The target was an MmcQ/YjbR family DNA-binding protein from Eubacteriales.

Target sequence: MTGRELTGLCLTWPDAYEDYPFGDEWAVLRHRGTHKIFAMVFEREGKLLMNLKCEPMQAEFWRKVHPQVTPGYHMNKTHWNTIDVNGGLEEETLRGMIDHSWELTAPRERRKSR

Starting nanobody (VHH) sequence: ELQLVESGGGLVQAGGSLTVSCAASGRTDRIYPMAWSRQAPGKERELVAGIEKDGKKVYADTVKGRFTISRDNAKNTLYLQMNSLKPEDTAMYYCAAMARNKKRRYAFKSYWGQGTQVTVSG

The two are predicted to dock like this:
């Protein structure tokens, strides 16, 4: 998967748009209404990497189970992971991690309060 | 909706053994991965053990060799066999599951049980 393909995938989530606040090396995926970041796409040491927000317990679980998942690079390490996108994760797992980050950064759903 | 109910907690002497269980009900066809966590009074919740869709198991260093996670897919029940228990293992033990909904973009939503208390004395 290429960085453009990955960015294109992220743009299929509702209200997603891409931004380049640090130049073209880092694509930042945001919610259109709030402008909150739900993903960052970049390359480092020849690897395609993505930062995603993750609930802390789930983040620890993924890091222990998948060597492709490490603490967030240049992000809060309690709430963000870095994913080696081409490191062998199943596509459904990757899509699930994107969806989880998108939901965490979107307005809360009403039904969770009760 | 997916529901998780833990059971099997209790009071046990140091060096003893205990099995805790987590029964999953509701939309159980999409439960993977599953995990046990624990929280002692005044401490942060910590991952104890997890089991992935492909059966890969992970353990916290503090329980490795003493605890065994397993899952009965026919009963949708997660187990944690705890051997050689220490007072430091005293905590509320929580079952967790990540579930998928392929009708929506929901890939992983975390579900938690209410917990079962394990108290190790001596």

All structures and effects on binding were computed rather than measured, and may be mistaken.

The first variant introduced E52Y/M98Q into the starting nanobody. Glu52, in CDR2, had rested against target Val65 and hydrogen-bonded to target His66, while Met98, in CDR3, had lain against target Gln58 and Phe61. The variant scored below the starting design. No reliable pose was obtained, but a polar amide at position 98 may have been a poorer partner than methionine for the target's aromatic ring.

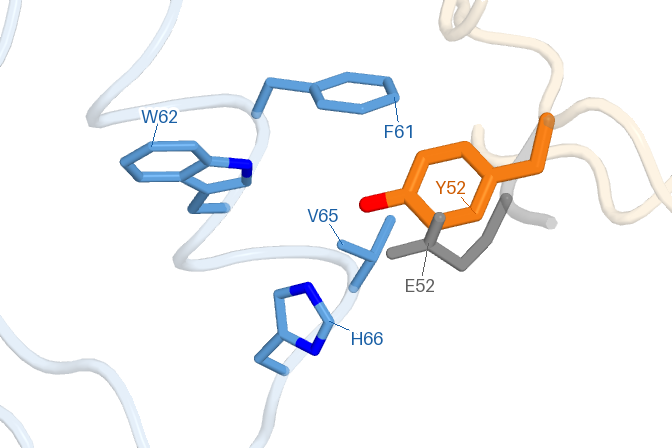
E52Y beside target Phe61, Trp62, Val65 and His66, with the old side chain in gray, the new one in orange and target residues in blue. Only one of the repeated predictions is pictured each time, with dashes for its possible hydrogen bonds; the discussion ignores those that don't recur across predictions.

I51L/V58L/Y106M altered CDR2 and CDR3. Binder Val58 had sat against target Phe61, Lys64 and Val65, whereas Ile51 had only grazed target Phe61, and Tyr106 target Asp99. This combination scored below the starting design. Its placement on the target was uncertain, so contacts could not explain the loss.

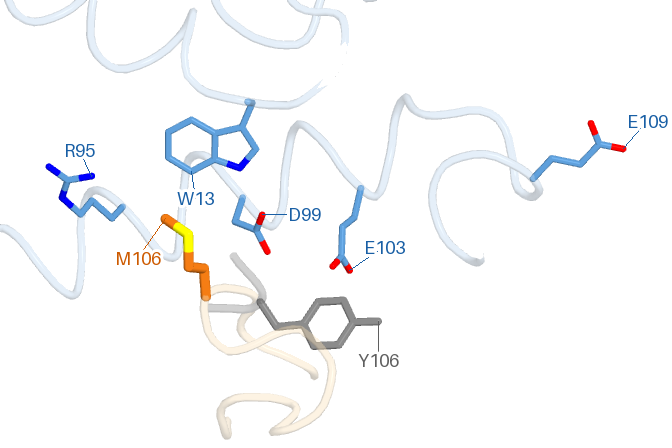
Y106M with target Trp13, Arg95, Asp99, Glu103 and Glu109.

V58L/M98T paired the same leucine with a replacement of the methionine next to target Gln58 and Phe61. It scored far below the starting design and gave no dependable pose. Threonine is shorter and more polar than methionine and may have left target Phe61 poorly covered, although the leucine could also have contributed.

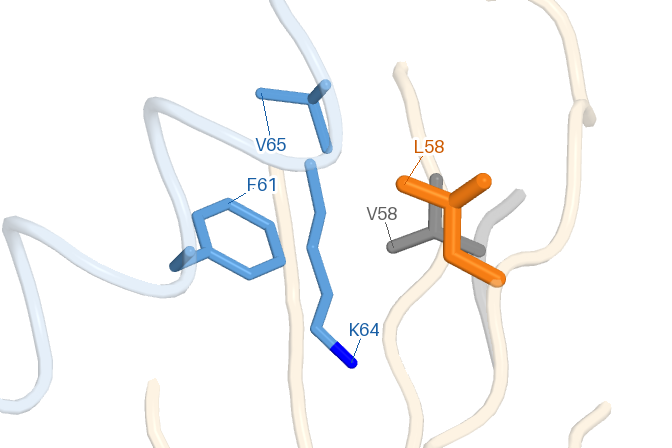
V58L beside target Phe61, Lys64 and Val65.

In E52I/Y106K, isoleucine replaced the glutamate bonded to target His66, and lysine replaced the tyrosine at the edge of target Asp99. The pair scored below the starting design. Without a trustworthy pose, there was no evidence that the new positive charge reached the target aspartate.

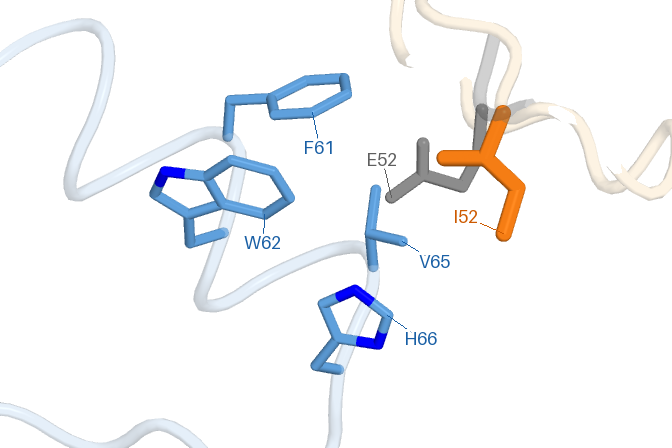
E52I near target Phe61, Trp62, Val65 and His66.

G50W/Y106R changed two marginal contacts, those of CDR2 Gly50 with target Phe61 and of Tyr106 with target Asp99. The result scored far below the starting design. The complex could not be modelled with confidence. A bulky indole may not have fitted where glycine had been, but its effect was not separated from that of the arginine.

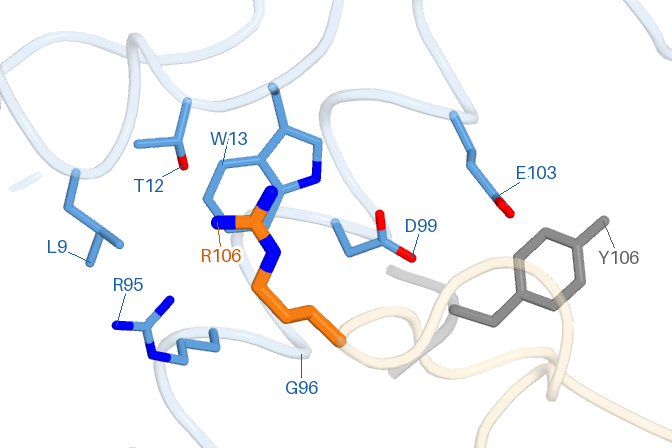
Y106R laid onto the earlier design's pose, with target residues including Trp13, Arg95, Asp99 and Glu103.

F108L/S110R fell within CDR3, where Phe108 had nestled against target Trp62, Thr93 and Gly96, and Ser110 had hydrogen-bonded to target Gln58. This variant scored below the starting design, and its binding geometry was unresolved. Leucine lacks the broad face of a phenyl ring and arginine is much longer than serine, so either could have disturbed the fit.

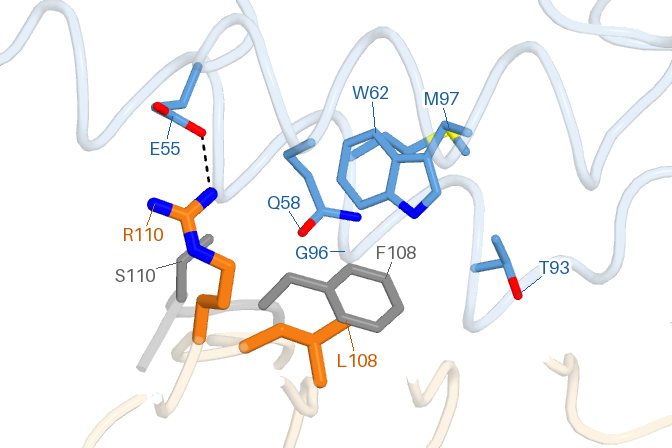
F108L/S110R with target Glu55, Gln58, Trp62, Thr93, Gly96 and Met97.

P33A/G50N replaced the CDR1 proline lying against target Phe61 and Trp62, together with the CDR2 glycine that skirted the same phenylalanine. It scored below the starting design, which remained the best design so far. No convincing pose emerged, leaving crowding at position 50 as only a conjecture.

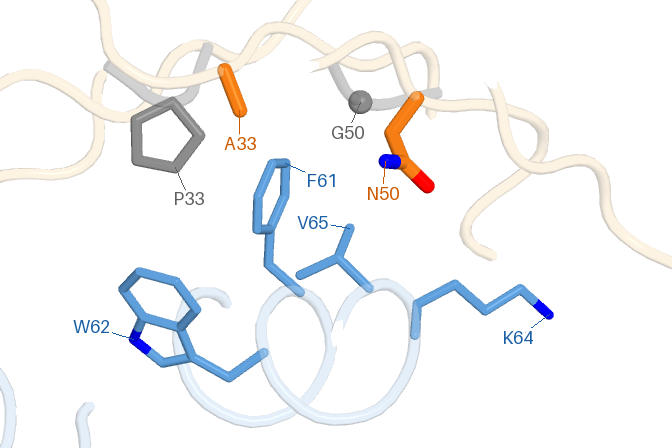
P33A/G50N near target Phe61, Trp62, Lys64 and Val65.

M98I/K103S/R105Y made three replacements in CDR3. Met98 had contacted target Gln58 and Phe61, Lys103 had lacked a steady partner, and Arg105 had leaned on target Pro14. The variant scored far above the starting design, and all three replacements were carried forward. Ile98 reached target Met57 and Trp62 as well as Gln58 and Phe61, while Ser103 made no lasting contact and Tyr105 only brushed target Asp99 and Glu103. Elsewhere, the backbone of binder Leu47 gained a hydrogen bond to target Glu60. A closer fit of the branched, nonpolar isoleucine against this hydrophobic helix face was a plausible cause, though it was not tested alone.

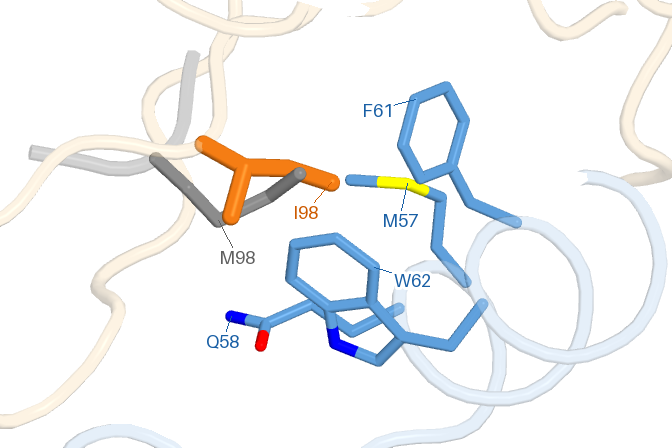
M98I with target Met57, Gln58, Phe61 and Trp62.

R100S/K102D removed two positive charges from CDR3. Arg100 had formed a salt bridge with target Glu92 and a hydrogen bond to its backbone, while Lys102 had scarcely reached that residue. The pair scored below the best design so far. Ser100 had no stable contact, and Asp102 lay against target Arg114. A more negative loop may have been less suited to the surface around target Glu92.

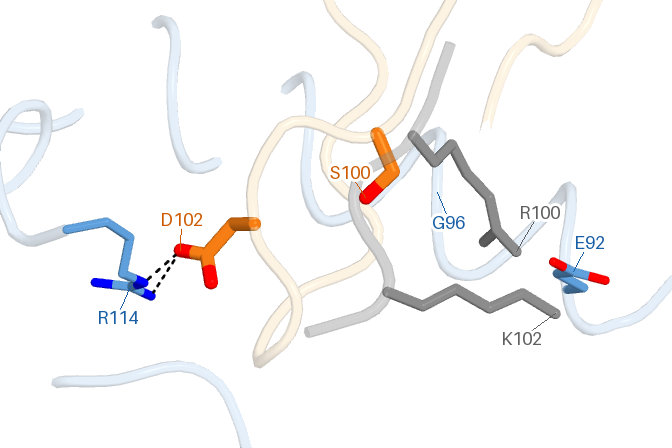
R100S/K102D with target Glu92, Gly96 and Arg114.

E52I/F108W replaced the glutamate contacting target Phe61, Val65 and His66, and enlarged the ring seated among target Trp62, Thr93, Gly96 and Met97. Compared with the best design so far, it scored lower. Trp108 kept those neighbours and added a hydrogen bond to the backbone of target Thr93, while Ile52 kept its packing but lost the bond to target His66. Loss of the acid at position 52 was one possible cause, but a cost from the larger ring could not be excluded.

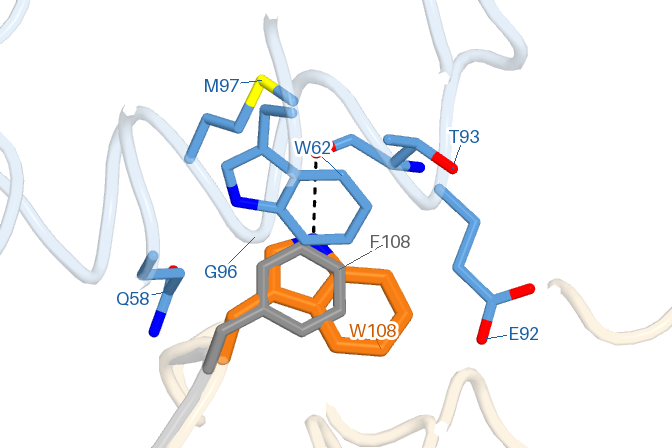
F108W among target Gln58, Trp62, Glu92, Thr93, Gly96 and Met97.

E52H/V58Y/R100K changed that same glutamate, the valine against target Lys64 and Val65, and the arginine paired with target Glu92. It scored far below the best design so far. Lys100 preserved the arginine's interactions, but His52 retained only target Val65 and Tyr58 only target Lys64. Binder Leu47 and Lys56 also lost their hydrogen bonds to the target, suggesting that the new rings had unsettled CDR2 and the adjoining framework.

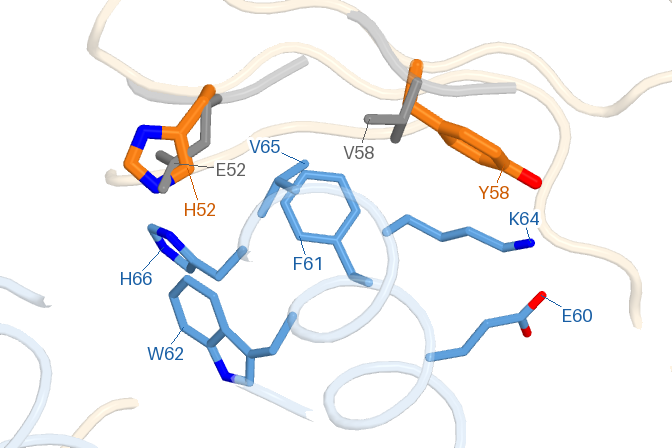
E52H/V58Y beside target Glu60, Phe61, Trp62, Lys64, Val65 and His66.

The next variant carried I51Y/Y106H/S110D. Ile51 had lightly touched target Phe61, the Tyr106 backbone had bonded to target Asp99, and Ser110 had hydrogen-bonded to target Glu55 and Gln58. Together the replacements scored below the best design so far. Tyr51 stayed peripheral and His106 had no steady contact. Asp110 kept the bond to target Gln58 but put a negative charge close to target Glu55, a likely source of repulsion.

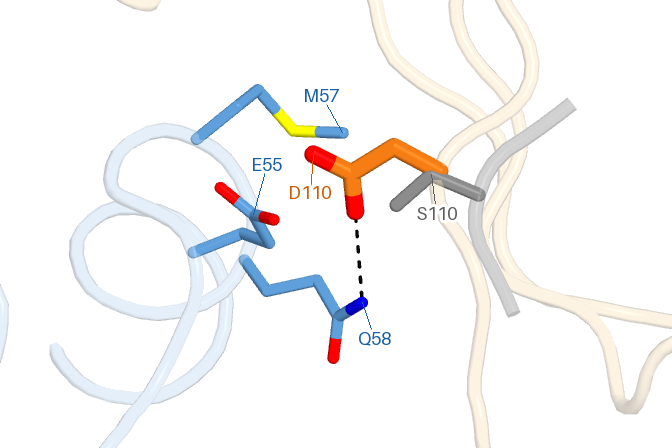
S110D next to target Glu55, Met57 and Gln58.

V58Q/F108L replaced the valine beside target Lys64 and Val65 and the phenylalanine among target Trp62, Thr93, Gly96 and Met97. This variant scored far below the best design so far and could not be placed reliably. It may have weakened two separate nonpolar contacts at once.

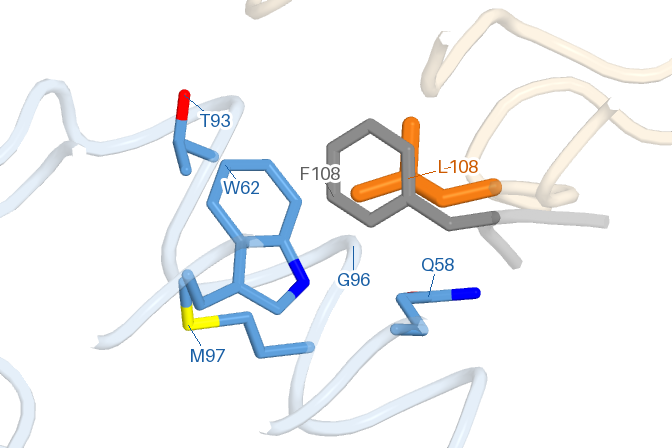
F108L with target Gln58, Trp62, Thr93, Gly96 and Met97.

N101T/A107G involved two CDR3 residues. Asn101 had made no consistent contact, whereas Ala107 had pressed against target Asp99, His100 and Glu103, with a backbone hydrogen bond to the aspartate. Scoring far above the best design so far, this variant became the basis for further changes. Thr101 and Gly107 touched the target only lightly, but the Phe108 backbone gained a hydrogen bond to the backbone of target Gly96. Binder Arg100 lost its salt bridge, which therefore appeared dispensable here. The small, flexible glycine may have let the loop settle better on the helix, although the threonine's share was unknown.

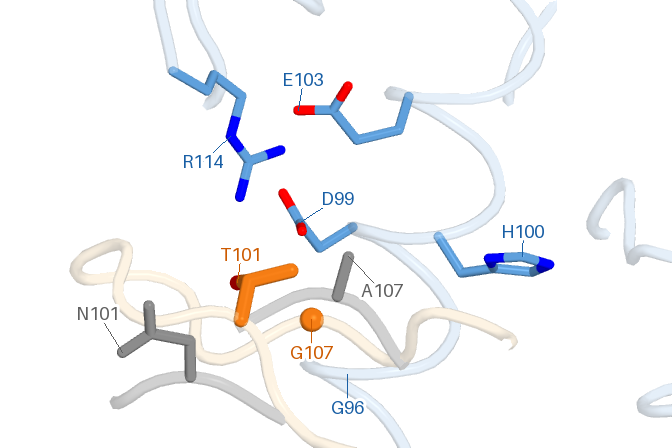
N101T/A107G with target Gly96, Asp99, His100, Glu103 and Arg114.

In A96Q/F108L, glutamine replaced the CDR3 alanine against target Met57, and leucine replaced the ring spanning target Trp62, Thr93, Gly96 and Met97. The pair scored far below the best design so far. Of those four target residues, Leu108 packed against only Gly96, and binder Gln96 merely skimmed target Met57 and Gln58. Reduced hydrophobic contact at both sites was the likely explanation.

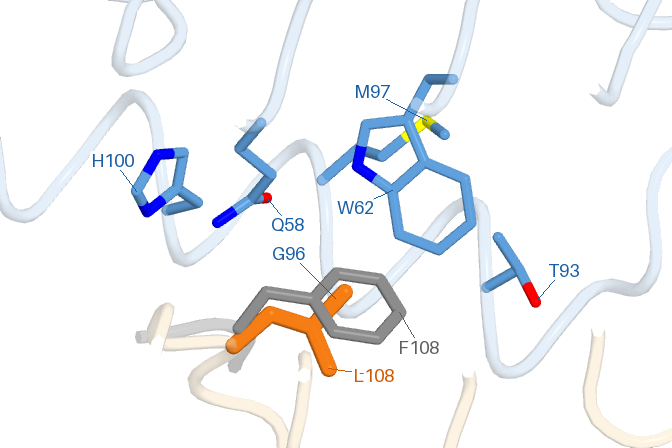
F108L among target Gln58, Trp62, Thr93, Gly96, Met97 and His100.

Y106G/S110T removed a tyrosine that had just reached target Gly96 and added a methyl group to the serine bonded to target Glu55 and Gln58. It scored about level with the best design so far and was not kept. Thr110 maintained both bonds and touched target Met57, while binder Ser103 gained a bond to target Asp99 and Phe108 lost its backbone bond to target Gly96. Unless opposing effects cancelled, the tyrosine ring contributed little and either small hydroxyl residue served at position 110.

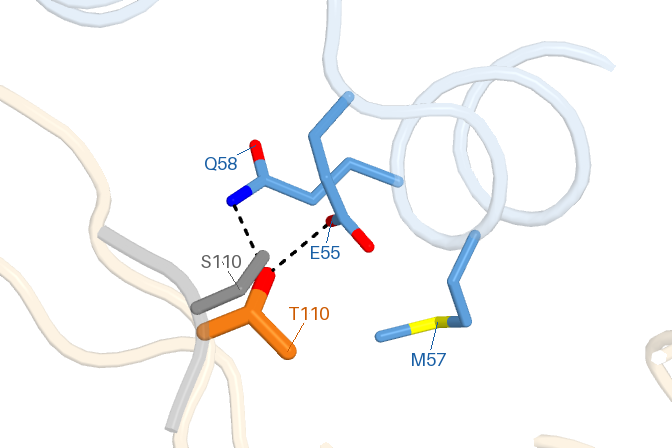
S110T beside target Glu55, Met57 and Gln58.

I51E/S110G placed a charge at a position that had grazed target Phe61 and deleted the hydroxyl serving target Glu55 and Gln58. The combination scored far below the best design so far. Gly110 made neither hydrogen bond, Glu51 remained marginal, and binder Ile98 lost contact with target Met57 and Phe61. The serine may have helped hold CDR3 in place, though the glutamate could also have disturbed the nanobody's own packing.

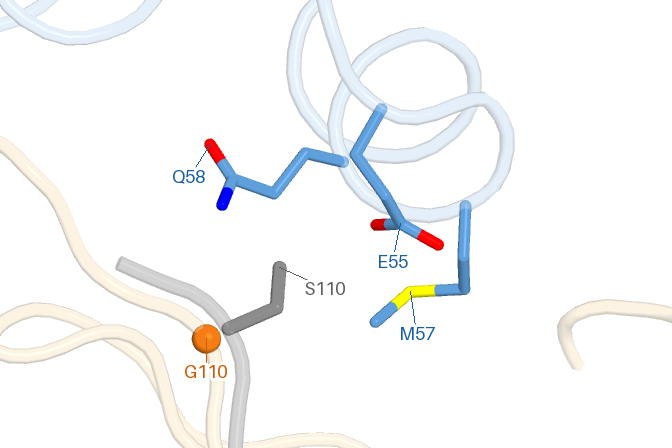
S110G near target Glu55, Met57 and Gln58.

P33A/E52D trimmed the CDR1 proline against target Phe61 and shortened the CDR2 glutamate against target Phe61 and Val65. It scored above the best design so far, and both replacements were retained. Ala33 and Asp52 each still contacted target Phe61, and binder Tyr32 newly rested against target Trp62. Some contacts were lost, including that of position 52 with target Val65 and the Phe108 backbone bond to target Gly96. The smaller residues may have allowed CDR1 to bring its tyrosine onto the aromatic patch, but neither could be credited alone.

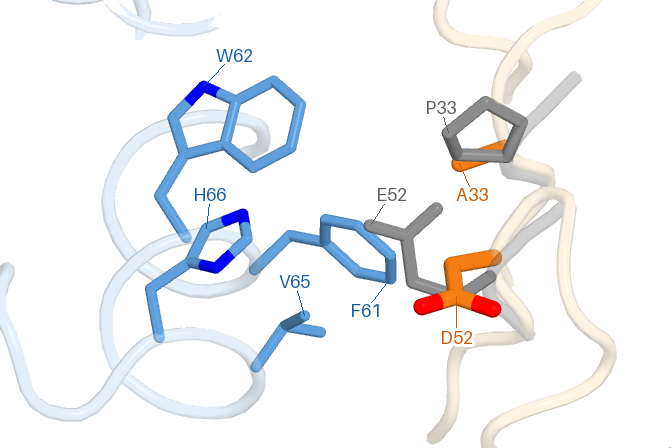
P33A/E52D with target Phe61, Trp62, Val65 and His66.

F108S/S110R exchanged the ring among target Trp62, Thr93, Gly96 and Met97 for a small polar group, and the serine bonded to target Glu55 and Gln58 for a long, charged side chain. It scored far below the best design so far. No credible pose was found, but the replacements probably removed the aromatic packing and disrupted the short hydrogen-bonding contact nearby.

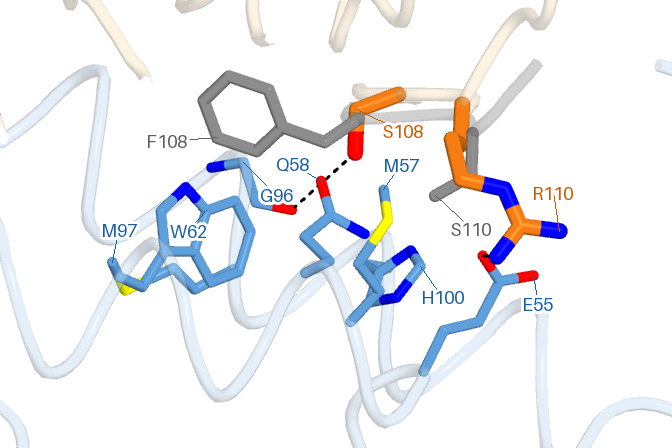
F108S/S110R with target Glu55, Met57, Gln58, Trp62, Gly96, Met97 and His100.

The best design overall carried P33A/E52D/M98I/N101T/K103S/R105Y/A107G. It scored far above the starting design, and its interface was predicted with confidence.

Final sequence: ELQLVESGGGLVQAGGSLTVSCAASGRTDRIYAMAWSRQAPGKERELVAGIDKDGKKVYADTVKGRFTISRDNAKNTLYLQMNSLKPEDTAMYYCAAIARTKSRYYGFKSYWGQGTQVTVSG

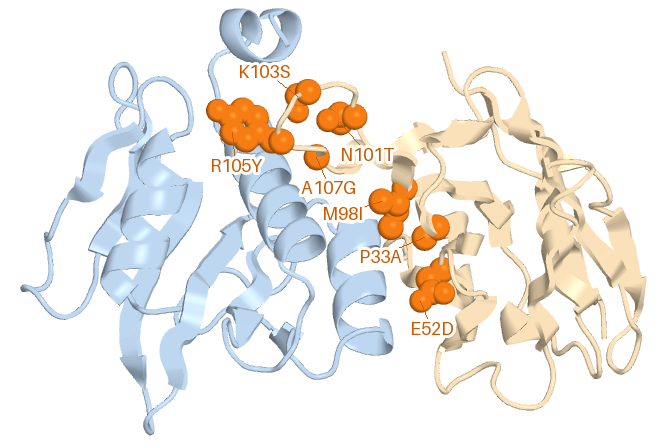
The whole final complex, with the target in pale blue, the binder in pale orange and side chains that differ from the start as orange spheres.

The predictions favored a binder that covered the target's hydrophobic helix face at Met57, Phe61 and Trp62, together with the neighbouring helix at Thr93, Gly96 and Met97. In CDR3, this meant a branched nonpolar residue at position 98 and phenylalanine at 108. Binder Tyr32, Ala33, Leu47, Val58, Ala96 and Trp112 completed the cover, and Tyr105 lay against target Trp13 and Asp99. Around this core, the preferred designs had a small hydroxyl residue at 110 for target Glu55 and Gln58, a short acid at 52, glycine at 107 and a positive side chain at 100 near target Glu92. Because replacements were always made in combination, these preferences remained inferences. On that basis, the predictions argued against smaller side chains at binder position 108, polar ones at 96 or 98, larger ones at 50 or 58, loss of the acid at 52, and either a charge or glycine at 110.